# Nanobody variants against Spiroplasma glucosamine-6-phosphate deaminase

The starting design is a 120-residue nanobody that sits against the C-terminal region of Spiroplasma glucosamine-6-phosphate deaminase, using all three CDRs and part of its framework. Every structure and binding outcome here comes from computation, not experiment.

Target sequence: MTTFNLDEYVGLEPTHLQSYRYFMNEKLFDHLNIDKNHTYVPLGTGDYVAGAKEYDALIAKAGGIDLQLLGVGTNGHVGFNEPLADFNSLTGVVDLVETTIQANARFFASANEVPKQAVSMGIKSILNAKKIILIANGSNKAQAIKQLVEGEINNLWPCTALQMHQDVTVVVDKTAAGLLQSHGININ

Starting nanobody: EVQLVESGGGVVQPGGSLRLSCAASGFTVGDYIMYWYRQAAGIERELIAAIYASGSTQYVDSVKGRFTISRDNSENTMYLQMNSLRAEDTGLYYCATLLGNSRRGFVLYWGQGTLVTVSS

Structure prediction before any mutation:
Amino acid sequence: MTTFNLDEYVGLEPTHLQSYRYFMNEKLFDHLNIDKNHTYVPLGTGDYVAGAKEYDALIAKAGGIDLQLLGVGTNGHVGFNEPLADFNSLTGVVDLVETTIQANARFFASANEVPKQAVSMGIKSILNAKKIILIANGSNKAQAIKQLVEGEINNLWPCTALQMHQDVTVVVDKTAAGLLQSHGININ
Amino acid sequence: EVQLVESGGGVVQPGGSLRLSCAASGFTVGDYIMYWYRQAAGIERELIAAIYASGSTQYVDSVKGRFTISRDNSENTMYLQMNSLRAEDTGLYYCATLLGNSRRGFVLYWGQGTLVTVSS
Repeated sequence: MTTFNLDEYVGLEPTHLQSYRYFMNEKLFDHLNIDKNHTYVPLGTGDYVAGAKEYDALIAKAGGIDLQLLGVGTNGHVGFNEPLADFNSLTGVVDLVETTIQANARFFASANEVPKQAVSMGIKSILNAKKIILIANGSNKAQAIKQLVEGEINNLWPCTALQMHQDVTVVVDKTAAGLLQSHGININ
Repeated sequence: EVQLVESGGGVVQPGGSLRLSCAASGFTVGDYIMYWYRQAAGIERELIAAIYASGSTQYVDSVKGRFTISRDNSENTMYLQMNSLRAEDTGLYYCATLLGNSRRGFVLYWGQGTLVTVSS
């Protein structure tokens, strides 16, 4: 089983407690019978700009992503593709929004340790997966889900790019679906 | 039961026109986003046009100005008018919609496709 994470913070070594590599090892990979040499997270240190470009090539060499799991932000972001994201973007370095920087600050000893950038799969990189499942729970996701399911494709709500994908599933609880006006035939 | 049935495909010369239809049942076309996708040989399906419940439309750049998506709510049918056809427009054309499914959330429902061949 080969895995590819969406993103990683710039400036955190893979062993840092707040890196996505550490989180994934701690919470998932160390508990599975998996070859961790086939678990991939974008490089957040060293030549991470070149690493970001190479990440898409590594995915392609592995035969692509069969299943991409996504969450969604309250503003419709996916990965770190924030409002106004370029839907043709590949994996690259992105600036974090101030609310994310502030939310992260409590986990670091000093302000200069708080990541201000991440390496994230771009929208085009995400859309290259064979199947996409987006999962959202809670009423704070309801506006983003309304835009995704009922709204126009529009980069003010990056999640709407998923409408362009041929095999997308959107999994929601009742509160995340709470603003939908056009319910599906079989939604309960 | 949700069904989408495409029709109107055929062989046409470059520069020609063709009108595709997508007859829907099991839901009301005007209440949901409706899509046209196309699939050329050896390529994944690509979205080419959308019509929203509001009546607004969107197109990818490669078809903008040549293709027109529309619907007739009284016939529960969506259309794609294709003008100035090019060889690269050859492929299977599918209509689709994103609808709720109690087991899986919202998923795409598809027609079977209609073949468009643009050749001299």

Numbering is sequential along each chain rather than by an antibody scheme. The binder's Phe106, in CDR3, lies on a hydrophobic patch and pairs its backbone with target Val170. CDR2 meets the target loop from Gly151 to Ile153, while binder Tyr35 and Tyr37 hydrogen-bond to target Gln163. Each design below is made from the best so far, called the reference.

1. S102T and F106T alter CDR3, where Ser102 rests against target Asn186 and Phe106 covers target Val149, Val170, Val172 and Leu180. Following these mutations, the target is predicted to be bound less well than by the reference. No reliable pose emerges. Threonine is probably too small to replace the ring, though the two changes are not separated.

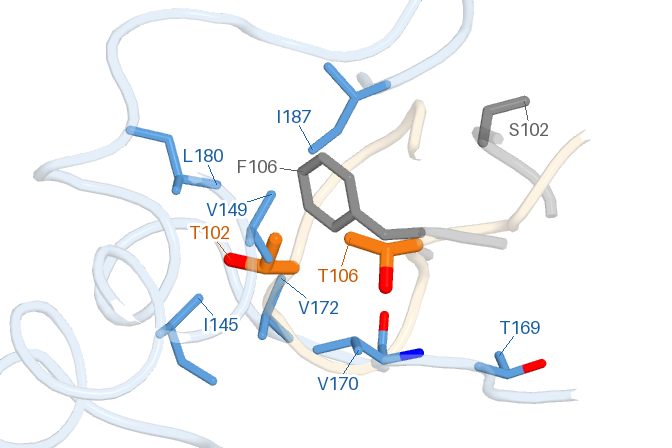
F106T and S102T are overlaid on the earlier pose near target Val149, Val170, Val172 and Leu180, with old side chains gray, new ones orange and target residues blue. These views use one predicted model apiece and draw its polar contacts as dashes; the text follows the consensus of the predictions, so the two can differ.

2. A53R replaces a CDR2 alanine with no steady contact, and F106Y adds a hydroxyl to the ring on the hydrophobic patch. Per the model, the pair probably enhances recognition of the target, and it becomes the reference. Arg53 forms a salt bridge with target Glu150 and a hydrogen bond to Gln181, despite the target's nearby Lys146. Tyr106 keeps the backbone pairing and most of the packing, and binder Leu99 gains target Ile185. The salt bridge plausibly contributes, but neither mutation is tested alone.

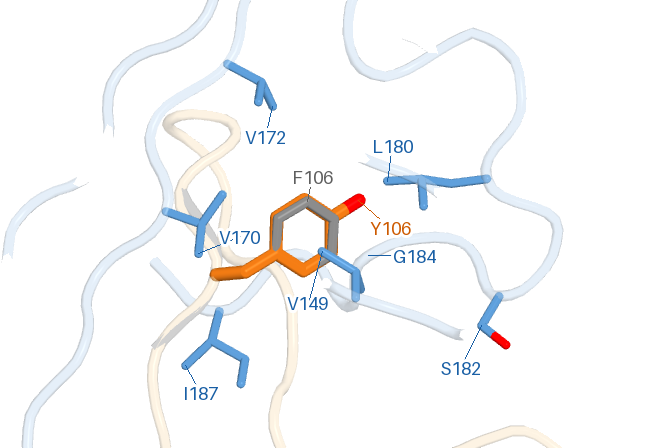
F106Y is shown among target Val149, Val170, Val172 and Leu180.

3. Q58M, R104H and L108H come together. Gln58 hydrogen-bonds to the backbone of target Ile153, Arg104 grazes target Val170 and Val171, and Leu108 leans on target Gln166. The predicted binding verdict is steady, so the reference stays. Met58 loses the hydrogen bond, His104 remains peripheral, and binder Leu98 leaves target Val149. His108 bonds to the backbone of target Gln166 and lies along Gln166 to Val168, which may offset the losses.

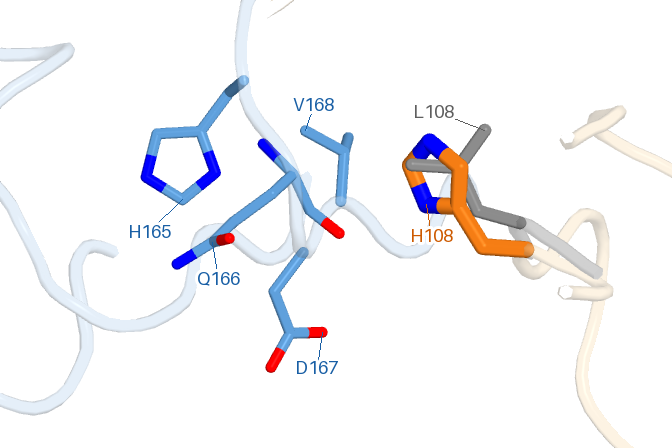
L108H is shown beside target His165 through Val168.

4. R104K, G105R and Y109P change two CDR3 residues that brush target Val170 and Val171, and a tyrosine resting on target Ile187. The predicted affinity trails the reference's by a wide margin, with no dependable pose. Losing a flexible glycine or introducing a rigid proline could distort the backbone pairing at binder Tyr106.

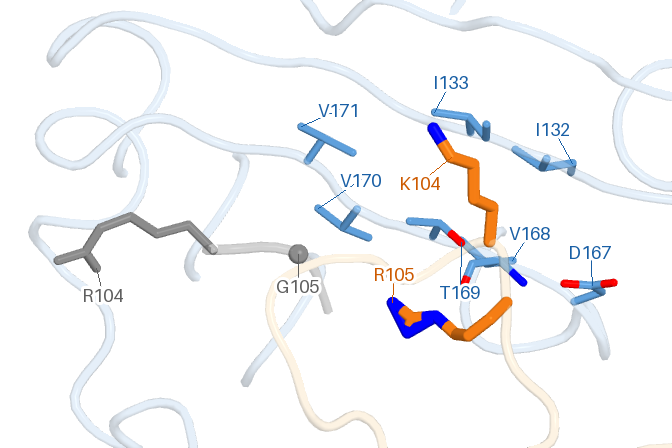
G105R and R104K are overlaid on the earlier pose near target Thr169, Val170 and Val171.

5. Y35W enlarges the residue that touches and hydrogen-bonds to target Gln163, while R53K changes the partner of target Glu150 and Gln181. With both in place, predicted binding falls sharply, and the nanobody cannot be placed with confidence. Tryptophan may not fit, and lysine keeps the charge but offers fewer hydrogen bonds, so either could be responsible.

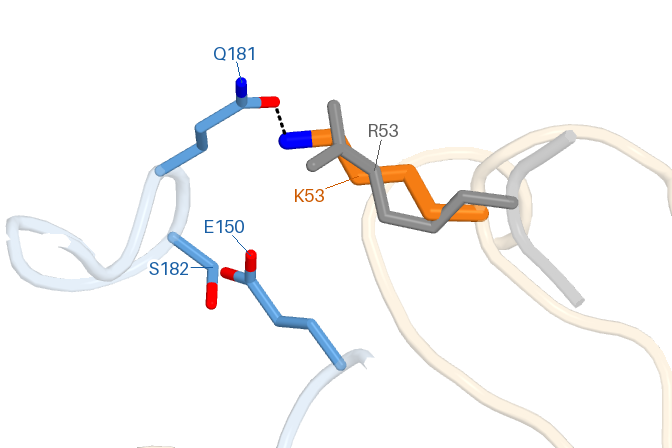
R53K is shown with target Glu150, Gln181 and Ser182.

6. N101D puts a negative charge on a CDR3 residue that only skims target Ile185, Asn186 and Ile187. For predicted binding, the mutation is neutral, and it is not kept. Asp101 still grazes target Ile185, and binder Arg53 is no longer close to target Lys146. This side chain probably contributes little.

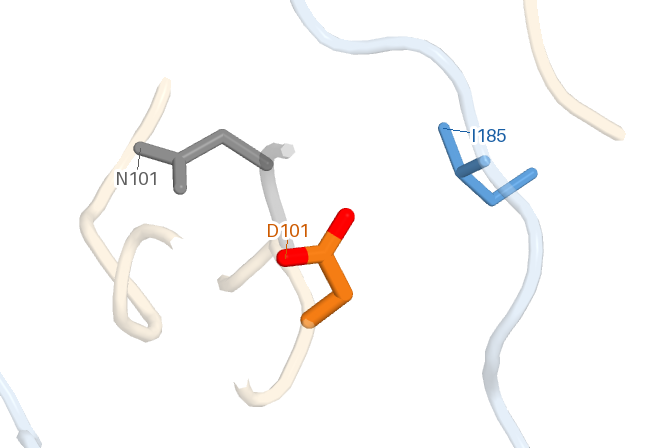
N101D is shown near target Ile185, with the old binder overlaid on the new pose.

7. S56L replaces the CDR2 serine that hydrogen-bonds to target Glu152. Following this single mutation, the target is expected to be bound far more weakly, and no convincing pose remains. Leucine cannot make that bond and would put a larger, greasy group beside a carboxylate, which likely explains the loss.

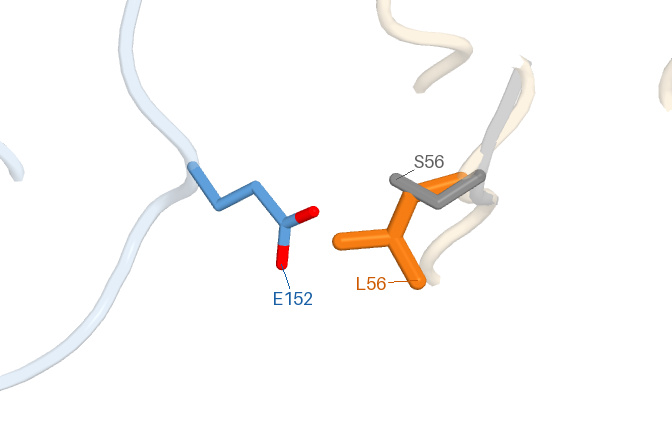
S56L is overlaid on the earlier pose beside target Glu152.

8. Y52R, R104H and L108N span two loops. Tyr52 lies against target Gly151 and Glu152 and bonds to the Ile153 backbone, Arg104 is peripheral, and Leu108 contacts target Gln166. Per the model, the combination probably impairs recognition severely, leaving no trustworthy pose. Since His104 is tolerated in design 3, suspicion falls on the lost ring or on Asn108.

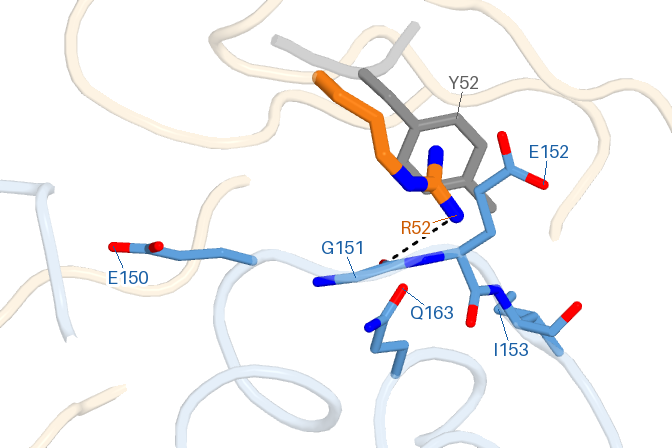
Y52R is shown with target Glu150 through Ile153 and Gln163.

9. S102D charges a serine now just brushing target Asn186 and Asn188, and L108V shortens the leucine against target Gln166. The computed verdict is that binding worsens greatly, and the pose is unresolved. Valine's branching near the backbone or the new charge might disturb CDR3, but these modest contacts do not explain so large a drop.

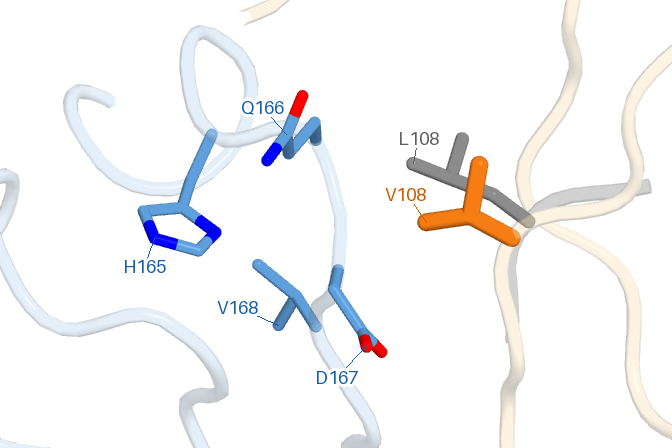
L108V is shown beside target His165 through Val168.

10. G100Y adds a ring where a CDR3 glycine makes a backbone hydrogen bond with target Ile185. The predicted affinity exceeds that of the reference, and Tyr100 is carried forward. It only grazes target Ile185 to Ile187, the backbone bond disappears, and binder Leu99 loses its contact with Ile185. The gain belongs to this mutation, but the contacts do not account for it.

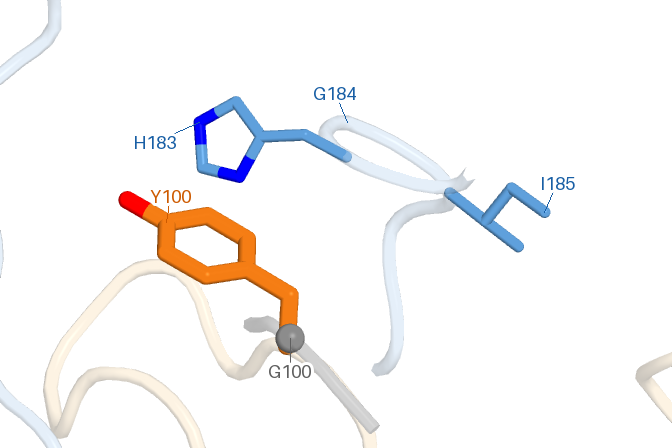
G100Y is shown near target His183, Gly184 and Ile185.

11. Y52S and Y100Q remove two rings, one against target Gly151 and Glu152, the other lightly touching target Ile185 to Ile187. With these in place, modelled binding falls steeply and no clear pose is found. Serine probably cannot reach across the target loop as Tyr52 does, although Gln100 may share the blame.

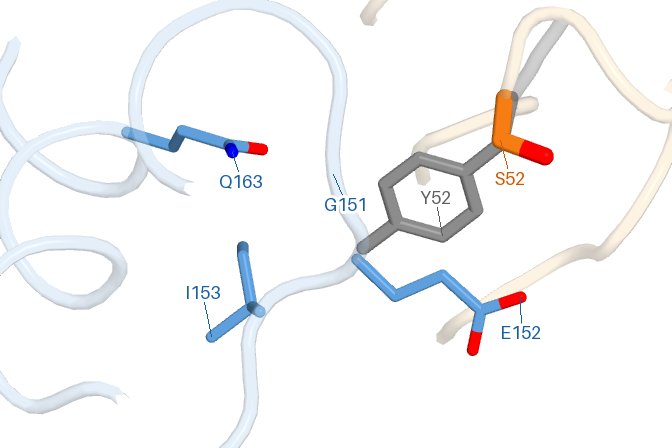
Y52S is overlaid on the earlier pose near target Gly151, Glu152 and Ile153.

12. Y100L and Y109R replace that same lightly engaged Tyr100 and the tyrosine lying on target Ile187. For predicted binding, the pair is detrimental. Leu100 settles against target Asn186, but Arg109 finds no lasting partner. Uncovering the hydrophobic Ile187 may cost more than the leucine recovers.

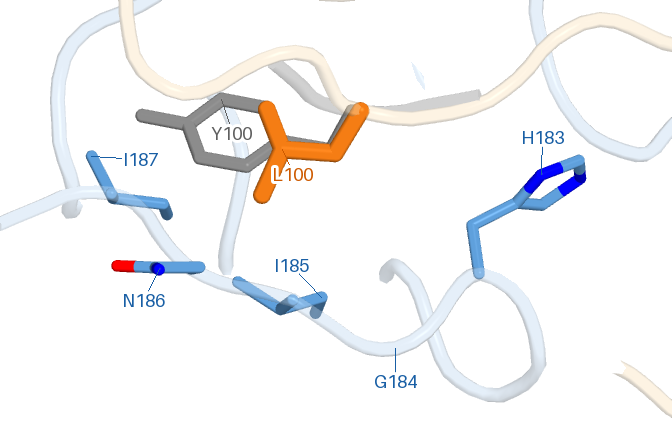
Y100L is shown along target His183 through Ile187.

13. D31N, Y32H and L108R alter CDR1 and CDR3. Asp31 bonds through its backbone to target Ser182, Tyr32 rests on target Ser182 and Ile185, and Leu108 touches target Gln166 and Val168. Following these mutations, the target is predicted to be bound better, and all three enter the reference. Asn31 keeps its bond, while His32 makes only light contact. Arg108 stays against Gln166 and hydrogen-bonds to the backbones of target Gln163 and His165. Binder Phe27 gains target Asn186, as binder Leu98 and Tyr109 lose their packing. Arginine donating to backbone carbonyls is an attractive explanation, though it is not isolated.

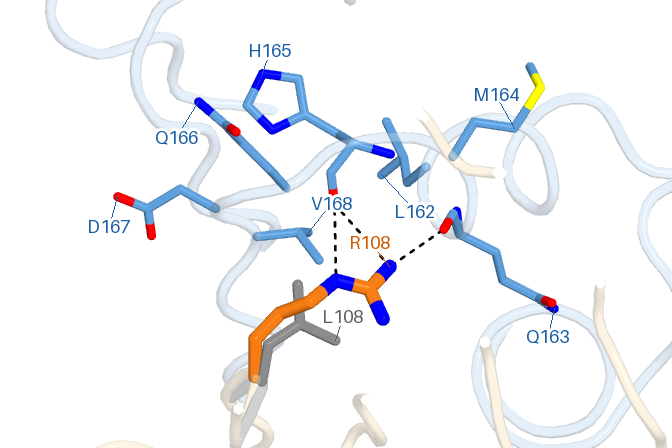
L108R is shown with target Gln163, His165 and Gln166.

14. H32S and G105V change two marginal contacts, the histidine with target Ser182 and Ile185 and the glycine with target Val170. Per the model, they probably impair recognition. Val105 meets target Val171, and binder Arg104 gains target Val172 and Asp173. However, Ser32 has no steady contact, binder Phe27 leaves target Asn186, and binder Asn31 and Arg53 lose their bonds to target Ser182. The losses around CDR1 seem to outweigh the gains in CDR3.

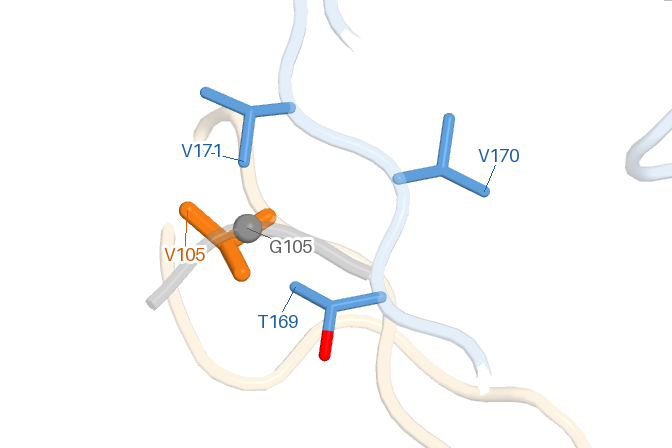
G105V is shown beside target Thr169, Val170 and Val171.

15. Y100F, Y106F and R108L remove polar groups from CDR3. In the reference, Tyr100 now lies against target His183, Gly184 and Ile187, Tyr106 hydrogen-bonds to target His183, and Arg108 holds the target backbone. The predicted verdict is that binding worsens. Both rings still pack and binder Leu98 regains target Val149, but the side-chain hydrogen bonds from positions 106 and 108 vanish, as does binder Phe27's packing. Those bonds probably add something that hydrophobic contact cannot replace.

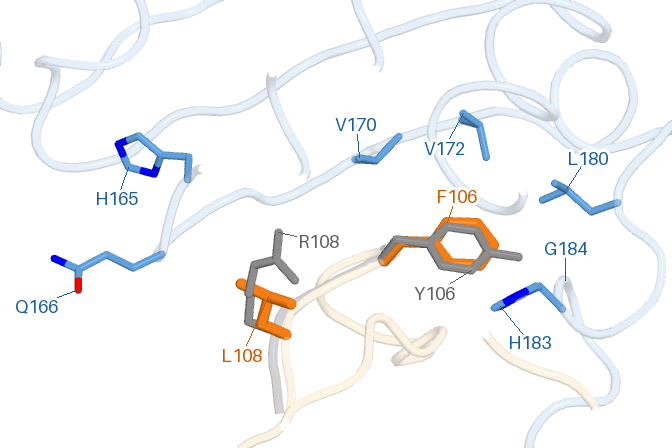
Y106F and R108L are shown with target His165, Gln166, Val170 and His183.

16. R53Y, Y106K and R108D change the salt bridge to target Glu150, the ring on the hydrophobic patch and the donor to the target's Gln163 and His165 backbones. The expected affinity trails far behind the reference's, with no credible pose. Each could hurt: tyrosine lacks the positive charge, lysine brings charge to a greasy surface, and aspartate cannot donate to carbonyls.

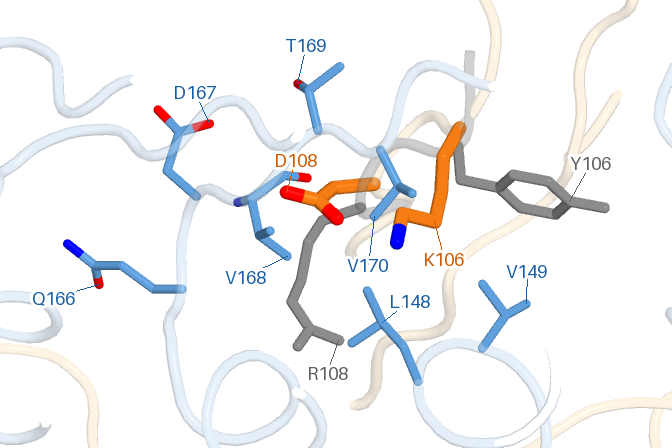
Y106K and R108D are overlaid on the earlier pose near target Val149, Gln166, Asp167 and Val170.

The best of the series is design 13, which carries D31N, Y32H, A53R, G100Y, F106Y and L108R. It is predicted to bind far better than the start, with a confidently modelled interface.

Final nanobody: EVQLVESGGGVVQPGGSLRLSCAASGFTVGNHIMYWYRQAAGIERELIAAIYRSGSTQYVDSVKGRFTISRDNSENTMYLQMNSLRAEDTGLYYCATLLYNSRRGYVRYWGQGTLVTVSS

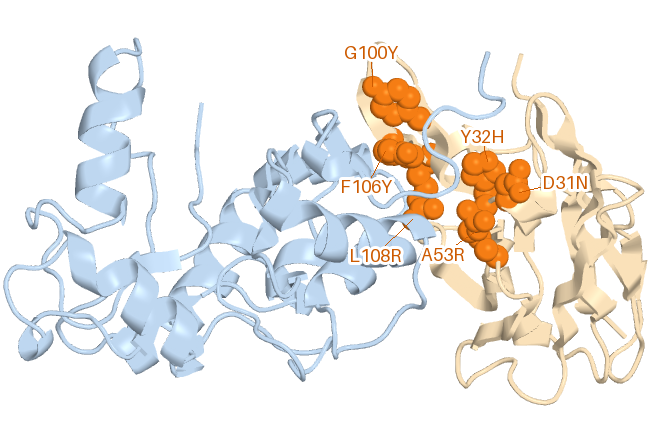
The final complex is shown with the target pale blue, the binder pale orange and side chains that differ from the start as orange spheres.

Against this target, the predictions favor an aromatic residue at binder position 106, covering target Val149, Val172 and Leu180 while its backbone pairs with Val170. Tyrosine there can also bond to target His183. They favor tyrosine over glycine at 100 and, on evidence from combined mutations, arginine at 53 facing target Glu150 and at 108 facing the backbone of target Gln163 and His165.

The best-ranked designs also keep binder Tyr52 and the small, polar Ser56 against the target's Glu152 loop, and binder Tyr35 on target Gln163. The clearest substitution to avoid is leucine at 56. Combinations that remove the ring at 52 or 106, or replace binder Gly105 or Tyr109, are also predicted to bind less well, even when they add contacts elsewhere.